An isoleucine at the start of a helix, just past a loop glycine, marked the site on this target, a STAS/SEC14 domain-containing protein from Reichenbachiellaceae. The binder was a 91-residue minibinder. All structures and binding effects described here were computed, and none was measured.

Target sequence: MSISQITHQGKRIIFVDYSQCKNKKEMIDVVSQVADYLLALPDPHLLLLFDYTNAHGSTEFMNAAKAAREKILQSKTTKSAALGITGIKKILLNGYNAVSGEAKMKPFDNKEAALAYLLSAE

Starting binder sequence: SPYEQIGPSDDPDDRVAGIEQLIKLDVKASPADRQVIKNTIVDKLDPSWDHIVKSDSLFNRLKAAAKGADPRLKAFLALVLKQIAEDKRAQ

That isoleucine, the target's I88, met L45, D46 and W49 of binder helix 2. On the same helix, N39 and V42 lay against the target's T59 and S58, while D43 and D46 formed salt bridges with its K24 and K89. From binder helix 4, Q83 touched the target's K90 and I91, and D87 paired with K90. Each mutant was built on the best design so far, called the template, and compared with it.

My read on S30N+V36I was a predicted gain in affinity. Neither binder position, 30 in a loop or 36 in helix 2, held a steady target contact before or after, although binder V42 picked up the target's T59. An indirect effect on how helix 2 sat was plausible, but the two changes could not be separated. Both entered the template.

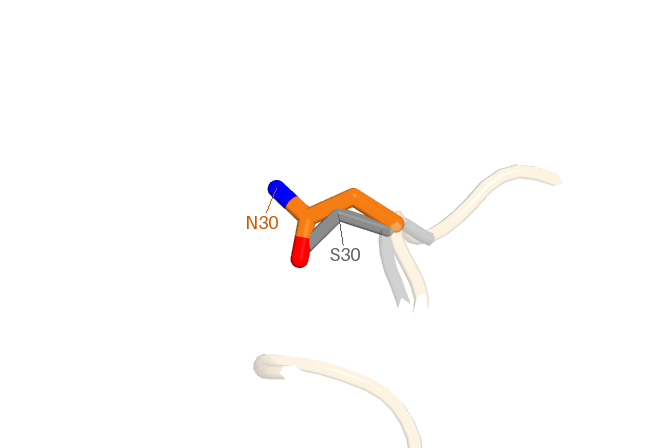
S30N, with the old binder overlaid on the new pose, the old side chain gray and the new one orange; target residues, blue in close-ups, were too distant to draw. The close-ups each come from a single predicted structure, whose polar contacts are dashed; the text goes by what most predictions agree on, which may be fewer bonds.

With Q83E+I84L in helix 4, predicted binding was severely compromised. Binder Q83 had rested on the target's K90 and I91, whereas I84 had no regular partner, and the mutant could not be placed reliably. A glutamate might seem suited to a nearby lysine, but its charge may have been costly beside the target's I91, or the leucine may have disturbed the binder's own packing. The template stood.

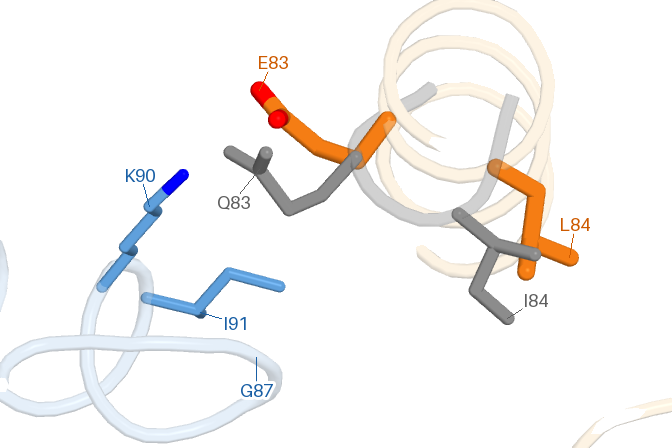
Q83E+I84L overlaid on the template's pose, with target residues G87, K90 and I91.

For N39Q+V42D+D46G+W49V, the computed verdict was strongly detrimental. These helix 2 residues had covered the target's T59, L92, G57, G87, I88 and K89, and no convincing complex remained. The changes put a charge beside the target's hydrophobic L92, removed a salt bridge and shrank an aromatic side chain, any of which could have mattered. None was kept.

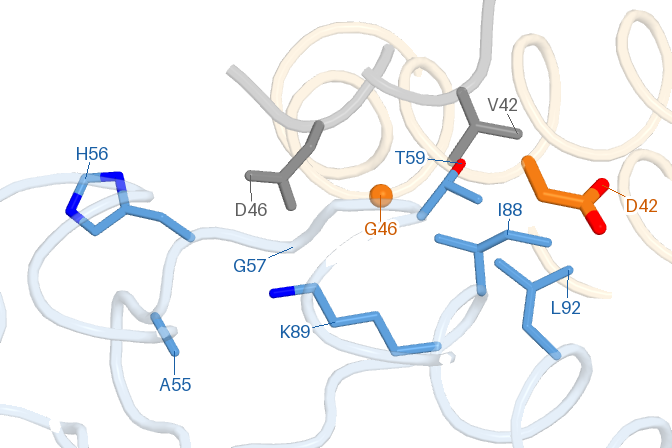
D46G and V42D, with target residues including G57, T59, I88, K89 and L92.

The model suggested that W49S left affinity far lower than before. The binder's tryptophan had spanned the target's G87 and I88, while serine reached only I88. The binder shifted, its D46 gaining a backbone hydrogen bond to target K89, its V80 meeting I88 and its Q83 meeting G87, but these did not compensate. A broad ring probably suited the surface left open by a glycine, and W49 stayed.

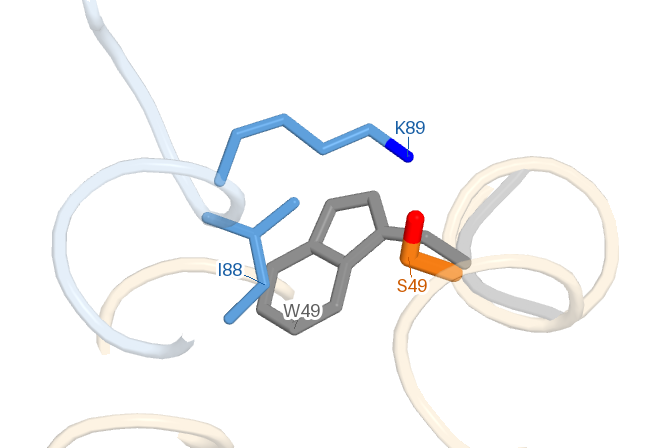
W49S, with the old binder overlaid on the new pose beside target residues I88 and K89.

Carrying Q5N, the binder was expected to bind about as before. This loop position had no lasting target contact with either amide, so shortening the side chain by one carbon presumably mattered little. The change was not adopted from this mutant.

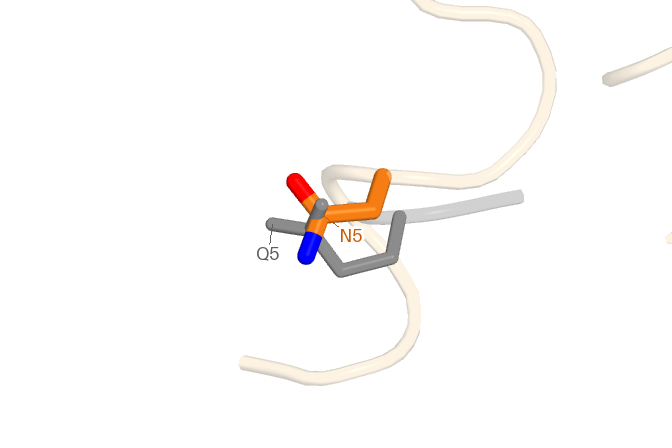
Q5N, with no target residue near enough to draw.

With D43Y+D46Y+Q83L+D87H, modelled binding came out far weaker than for the template. The binder's three aspartates had paired with the target's K24, K89 and K90, and its Q83 had lain against K90 and I91. The mutant found no dependable placement and was dropped. Losing the acids opposite these lysines was a likely cause, though the bulky replacements could also have crowded the interface.

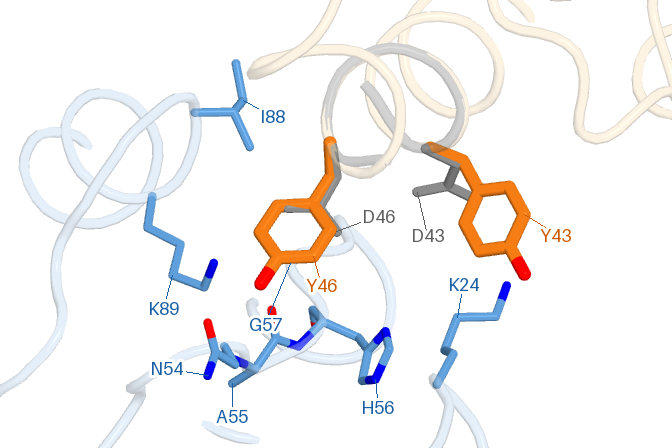
D46Y and D43Y overlaid on the template's pose, with target residues including K24, H56, G57, I88 and K89.

I read Q5N+R34K+K44L+R72A as a gain in predicted affinity. None of these binder positions, spread over a loop and helices 2 and 4, engaged the target steadily in either form. Elsewhere, binder W49 gained the target's I91, while V42 lost target T59 and D46 lost its salt bridge to target K89. The contacts did not explain the gain. Since Q5N alone had been neutral, the other changes probably contributed, and all four joined the template.

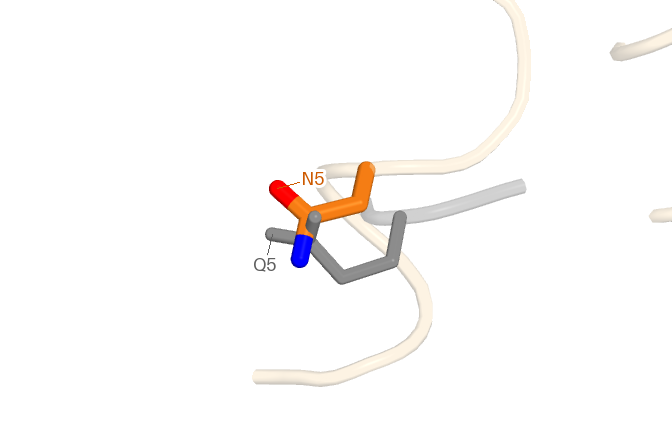
The Q5N change, with no target residue within drawing distance.

Making D14E+N39D+D43E+L79R left predicted binding essentially untouched. Binder D39 added a hydrogen bond to the target's T59, and E43 kept the salt bridge to target K24 while leaning on K24 and S58. Binder position 14 stayed out of contact, and 79 still only grazed the target's I91. Binder D46 regained target K89 but lost H56. The extra polar contacts brought no net benefit, so the template was retained.

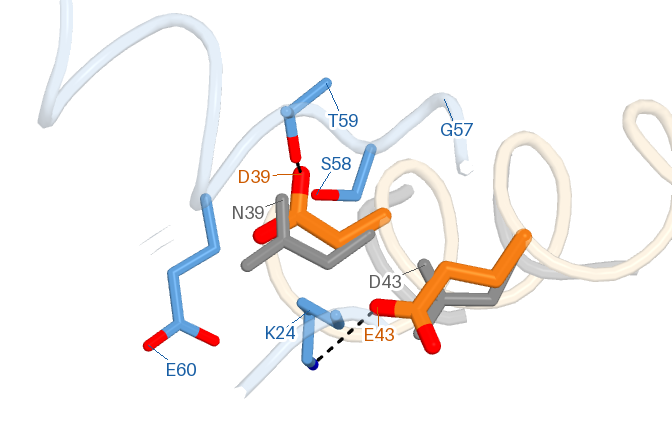
D43E and N39D, with target residues K24, G57, S58, T59 and E60.

The computed verdict on D46N was beneficial. The binder's asparagine kept the aspartate's hydrogen bond to the backbone of target G57 and its packing against H56 and G57, but let go of I88. Binder L45 took up contact with I88, and binder D43 gained packing and a hydrogen bond with H56, while binder W49 and V80 eased off the target's I91. With the salt bridge to target K89 already absent, a neutral amide probably served this loop without the cost of partly burying a charge. D46N was carried forward.

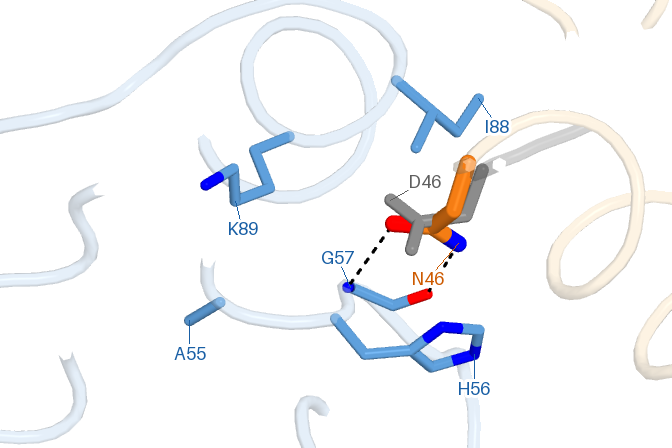
D46N, with target residues A55, H56, G57, I88 and K89.

According to the model, D43A+L79A left affinity much lower, and the pair was set aside. Binder D43 had bridged to the target's K24 and hydrogen-bonded to H56, despite sitting near the like charge of target E60. Binder L79 had merely brushed the target's I91. No trustworthy arrangement emerged with the alanines. Loss of the acid was the likelier cause, although it was not tested alone.

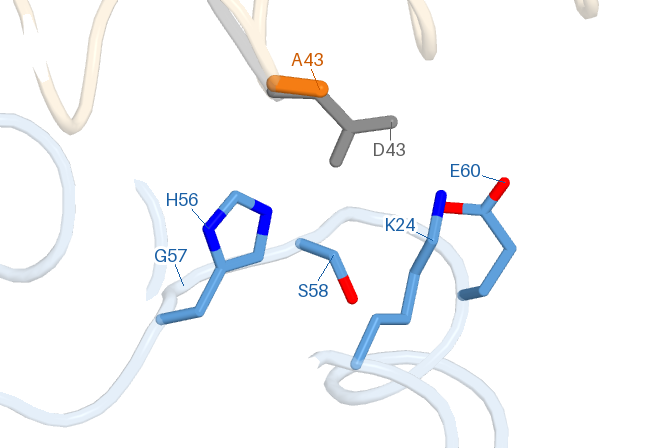
D43A overlaid on the template's pose, with target residues K24, H56, G57, S58 and E60.

Given T40V+N46D+D50P+F76H, the binder was predicted to bind far less readily. Its restored D46 kept the hydrogen bond to target G57 but traded H56 for I88, and its H76 only skimmed the target's I91, where phenylalanine had packed. Binder N39 and V42 lost their packing on target E60 and S58, and D43 lost its hydrogen bond to target H56. Positions 40 and 50 made no steady contact either way, though a proline could have strained helix 2. No single change could be blamed, and none was kept.

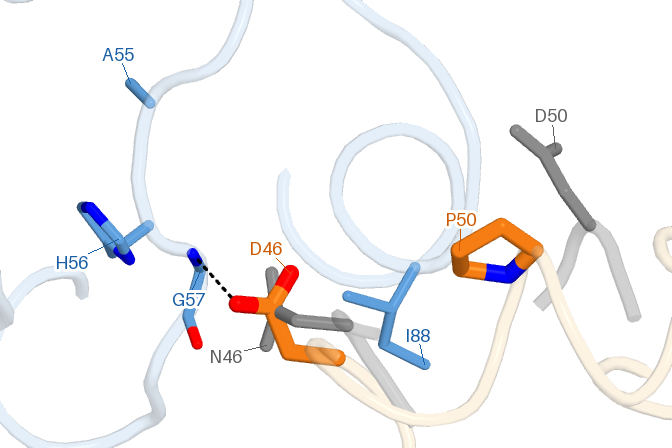
N46D and D50P, with target residues A55, H56, G57 and I88.

With Q35L+N39R+N46L+W49L, computed binding came out much weaker than for the template. The binder sat differently: L35 and R39 reached the target's V99, R39 also met Y96, L46 lay on target M62, K89 and L92, and L49 on target I88, K89 and L92. The hydrogen bonds from binder N39 to target E60 and from N46 to target G57 were gone. The new, largely hydrophobic contacts apparently could not replace those bonds and the tryptophan ring, and the template remained.

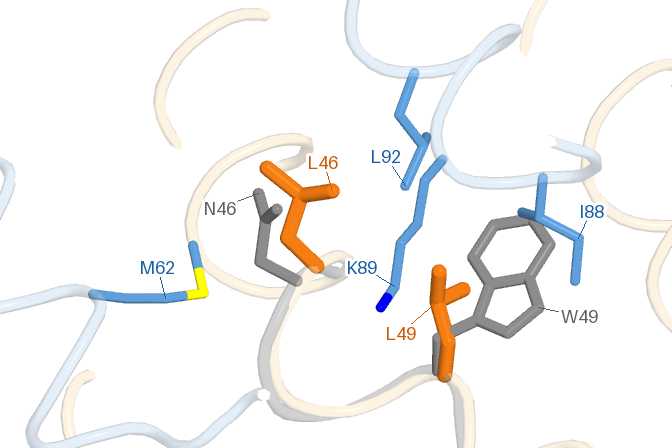
N46L and W49L, with the old binder overlaid on the new pose beside target residues M62, I88, K89 and L92.

My read on D87W was a large loss of predicted affinity. The helix 4 aspartate had formed a salt bridge with the target's K90, and with tryptophan the binder had no credible position on the target. This single change showed the position's sensitivity, though not whether lost charge or added bulk was responsible. D87 stayed.

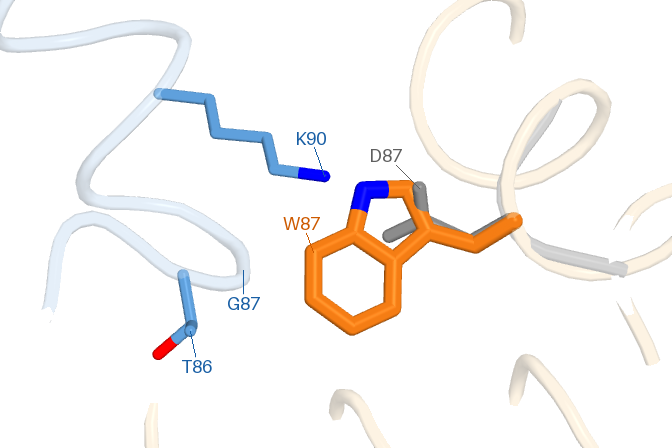
D87W overlaid on the template's pose, with target residues T86, G87 and K90.

With E4A+Q35E in place, binding was predicted to be about unchanged. Binder loop position 4 had no stable target contact before or after, and position 35 gave up only a glancing touch on the target's T59. Binder N39 gained a hydrogen bond to T59, with no evident net benefit. Neither change was taken up.

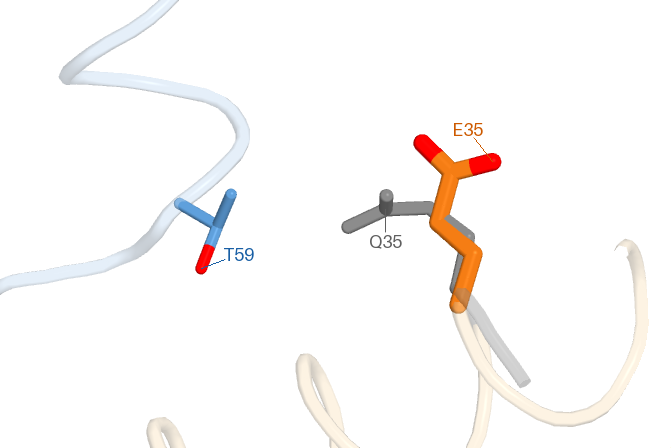
Q35E, with target residue T59.

For N5Q+N46D+L73A+F76H, the modelled verdict was heavily detrimental, and the mutant was discarded. Binder N46 had held the target's H56 and G57, and F76 had covered target I91, while N5 and L73 had no steady partners. No well-defined complex was obtained. N46D+F76H had also appeared in an earlier large loss, which cast suspicion on that pair, although L73A might have loosened the binder's fold.

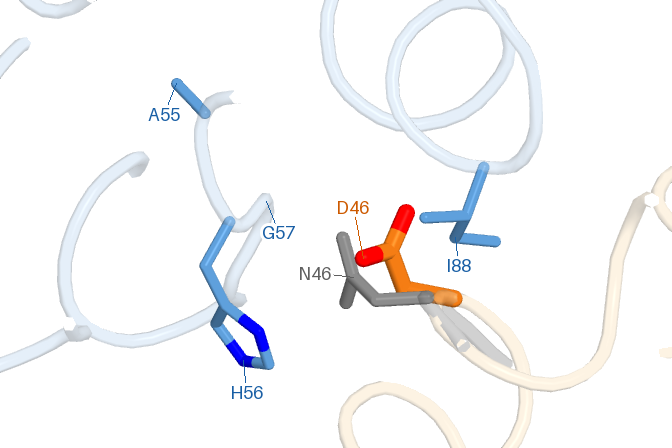
N46D overlaid on the template's pose, with target residues A55, H56, G57 and I88.

The model put affinity for V80W far below the template's. The helix 4 valine had made only faint contact with the target's I88 and I91, and the tryptophan mutant could not be seated with any certainty. There was probably too little room for so large a ring, and V80 was retained.

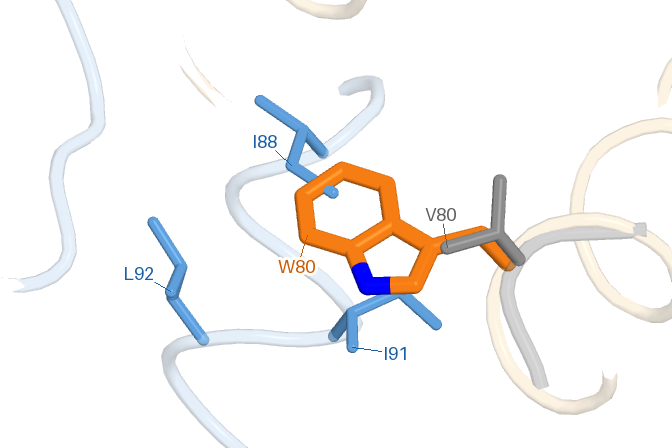
V80W overlaid on the template's pose, with target residues I88, I91 and L92.

The best design overall was the template established by D46N. It carried Q5N+S30N+R34K+V36I+K44L+D46N+R72A and was predicted to be far better than the starting binder.

Final binder sequence: SPYENIGPSDDPDDRVAGIEQLIKLDVKANPADKQIIKNTIVDLLNPSWDHIVKSDSLFNRLKAAAKGADPALKAFLALVLKQIAEDKRAQ

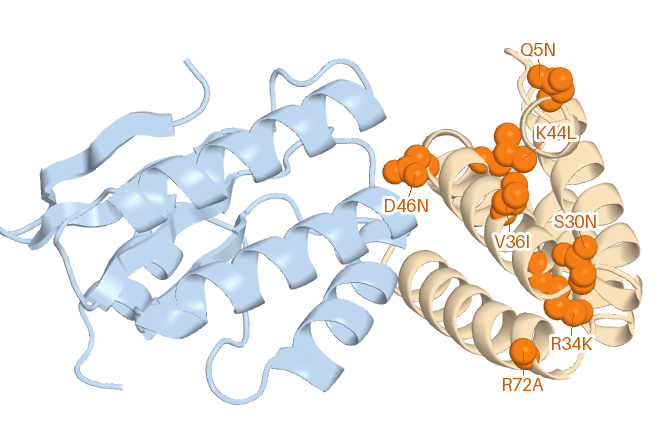
The whole final complex, with the target pale blue, the binder pale orange and the side chains that differ from the start shown as orange spheres.

The predictions favored a binder that covered the target's G87, I88, I91 and L92 and placed acids opposite its K24 and K90. The clearest evidence came from single changes, which supported a large aromatic at binder position 49, a neutral amide at 46 against the target's H56 and G57, an aspartate at 87 and a compact side chain at 80.

Combined changes pointed less firmly to an acid at binder position 43, where glutamate also seemed tolerated, to phenylalanine at 76 over the target's I91, and to glutamine at 83 against its K90 and I91. The confidently modelled final interface also used the binder's hydrophobic V42 and L45 against the target's L92 and I88, and its small polar N39 against target T59 and E60.

The predictions argued against shrinking binder W49, stripping the acids at 43 and 87, or putting tryptophan at 80 or 87, and more tentatively against a charge at 42 or a proline in helix 2. Extra contacts alone did not ensure better predicted binding, whereas some changes away from the interface improved it while the main contacting side chains were left in place.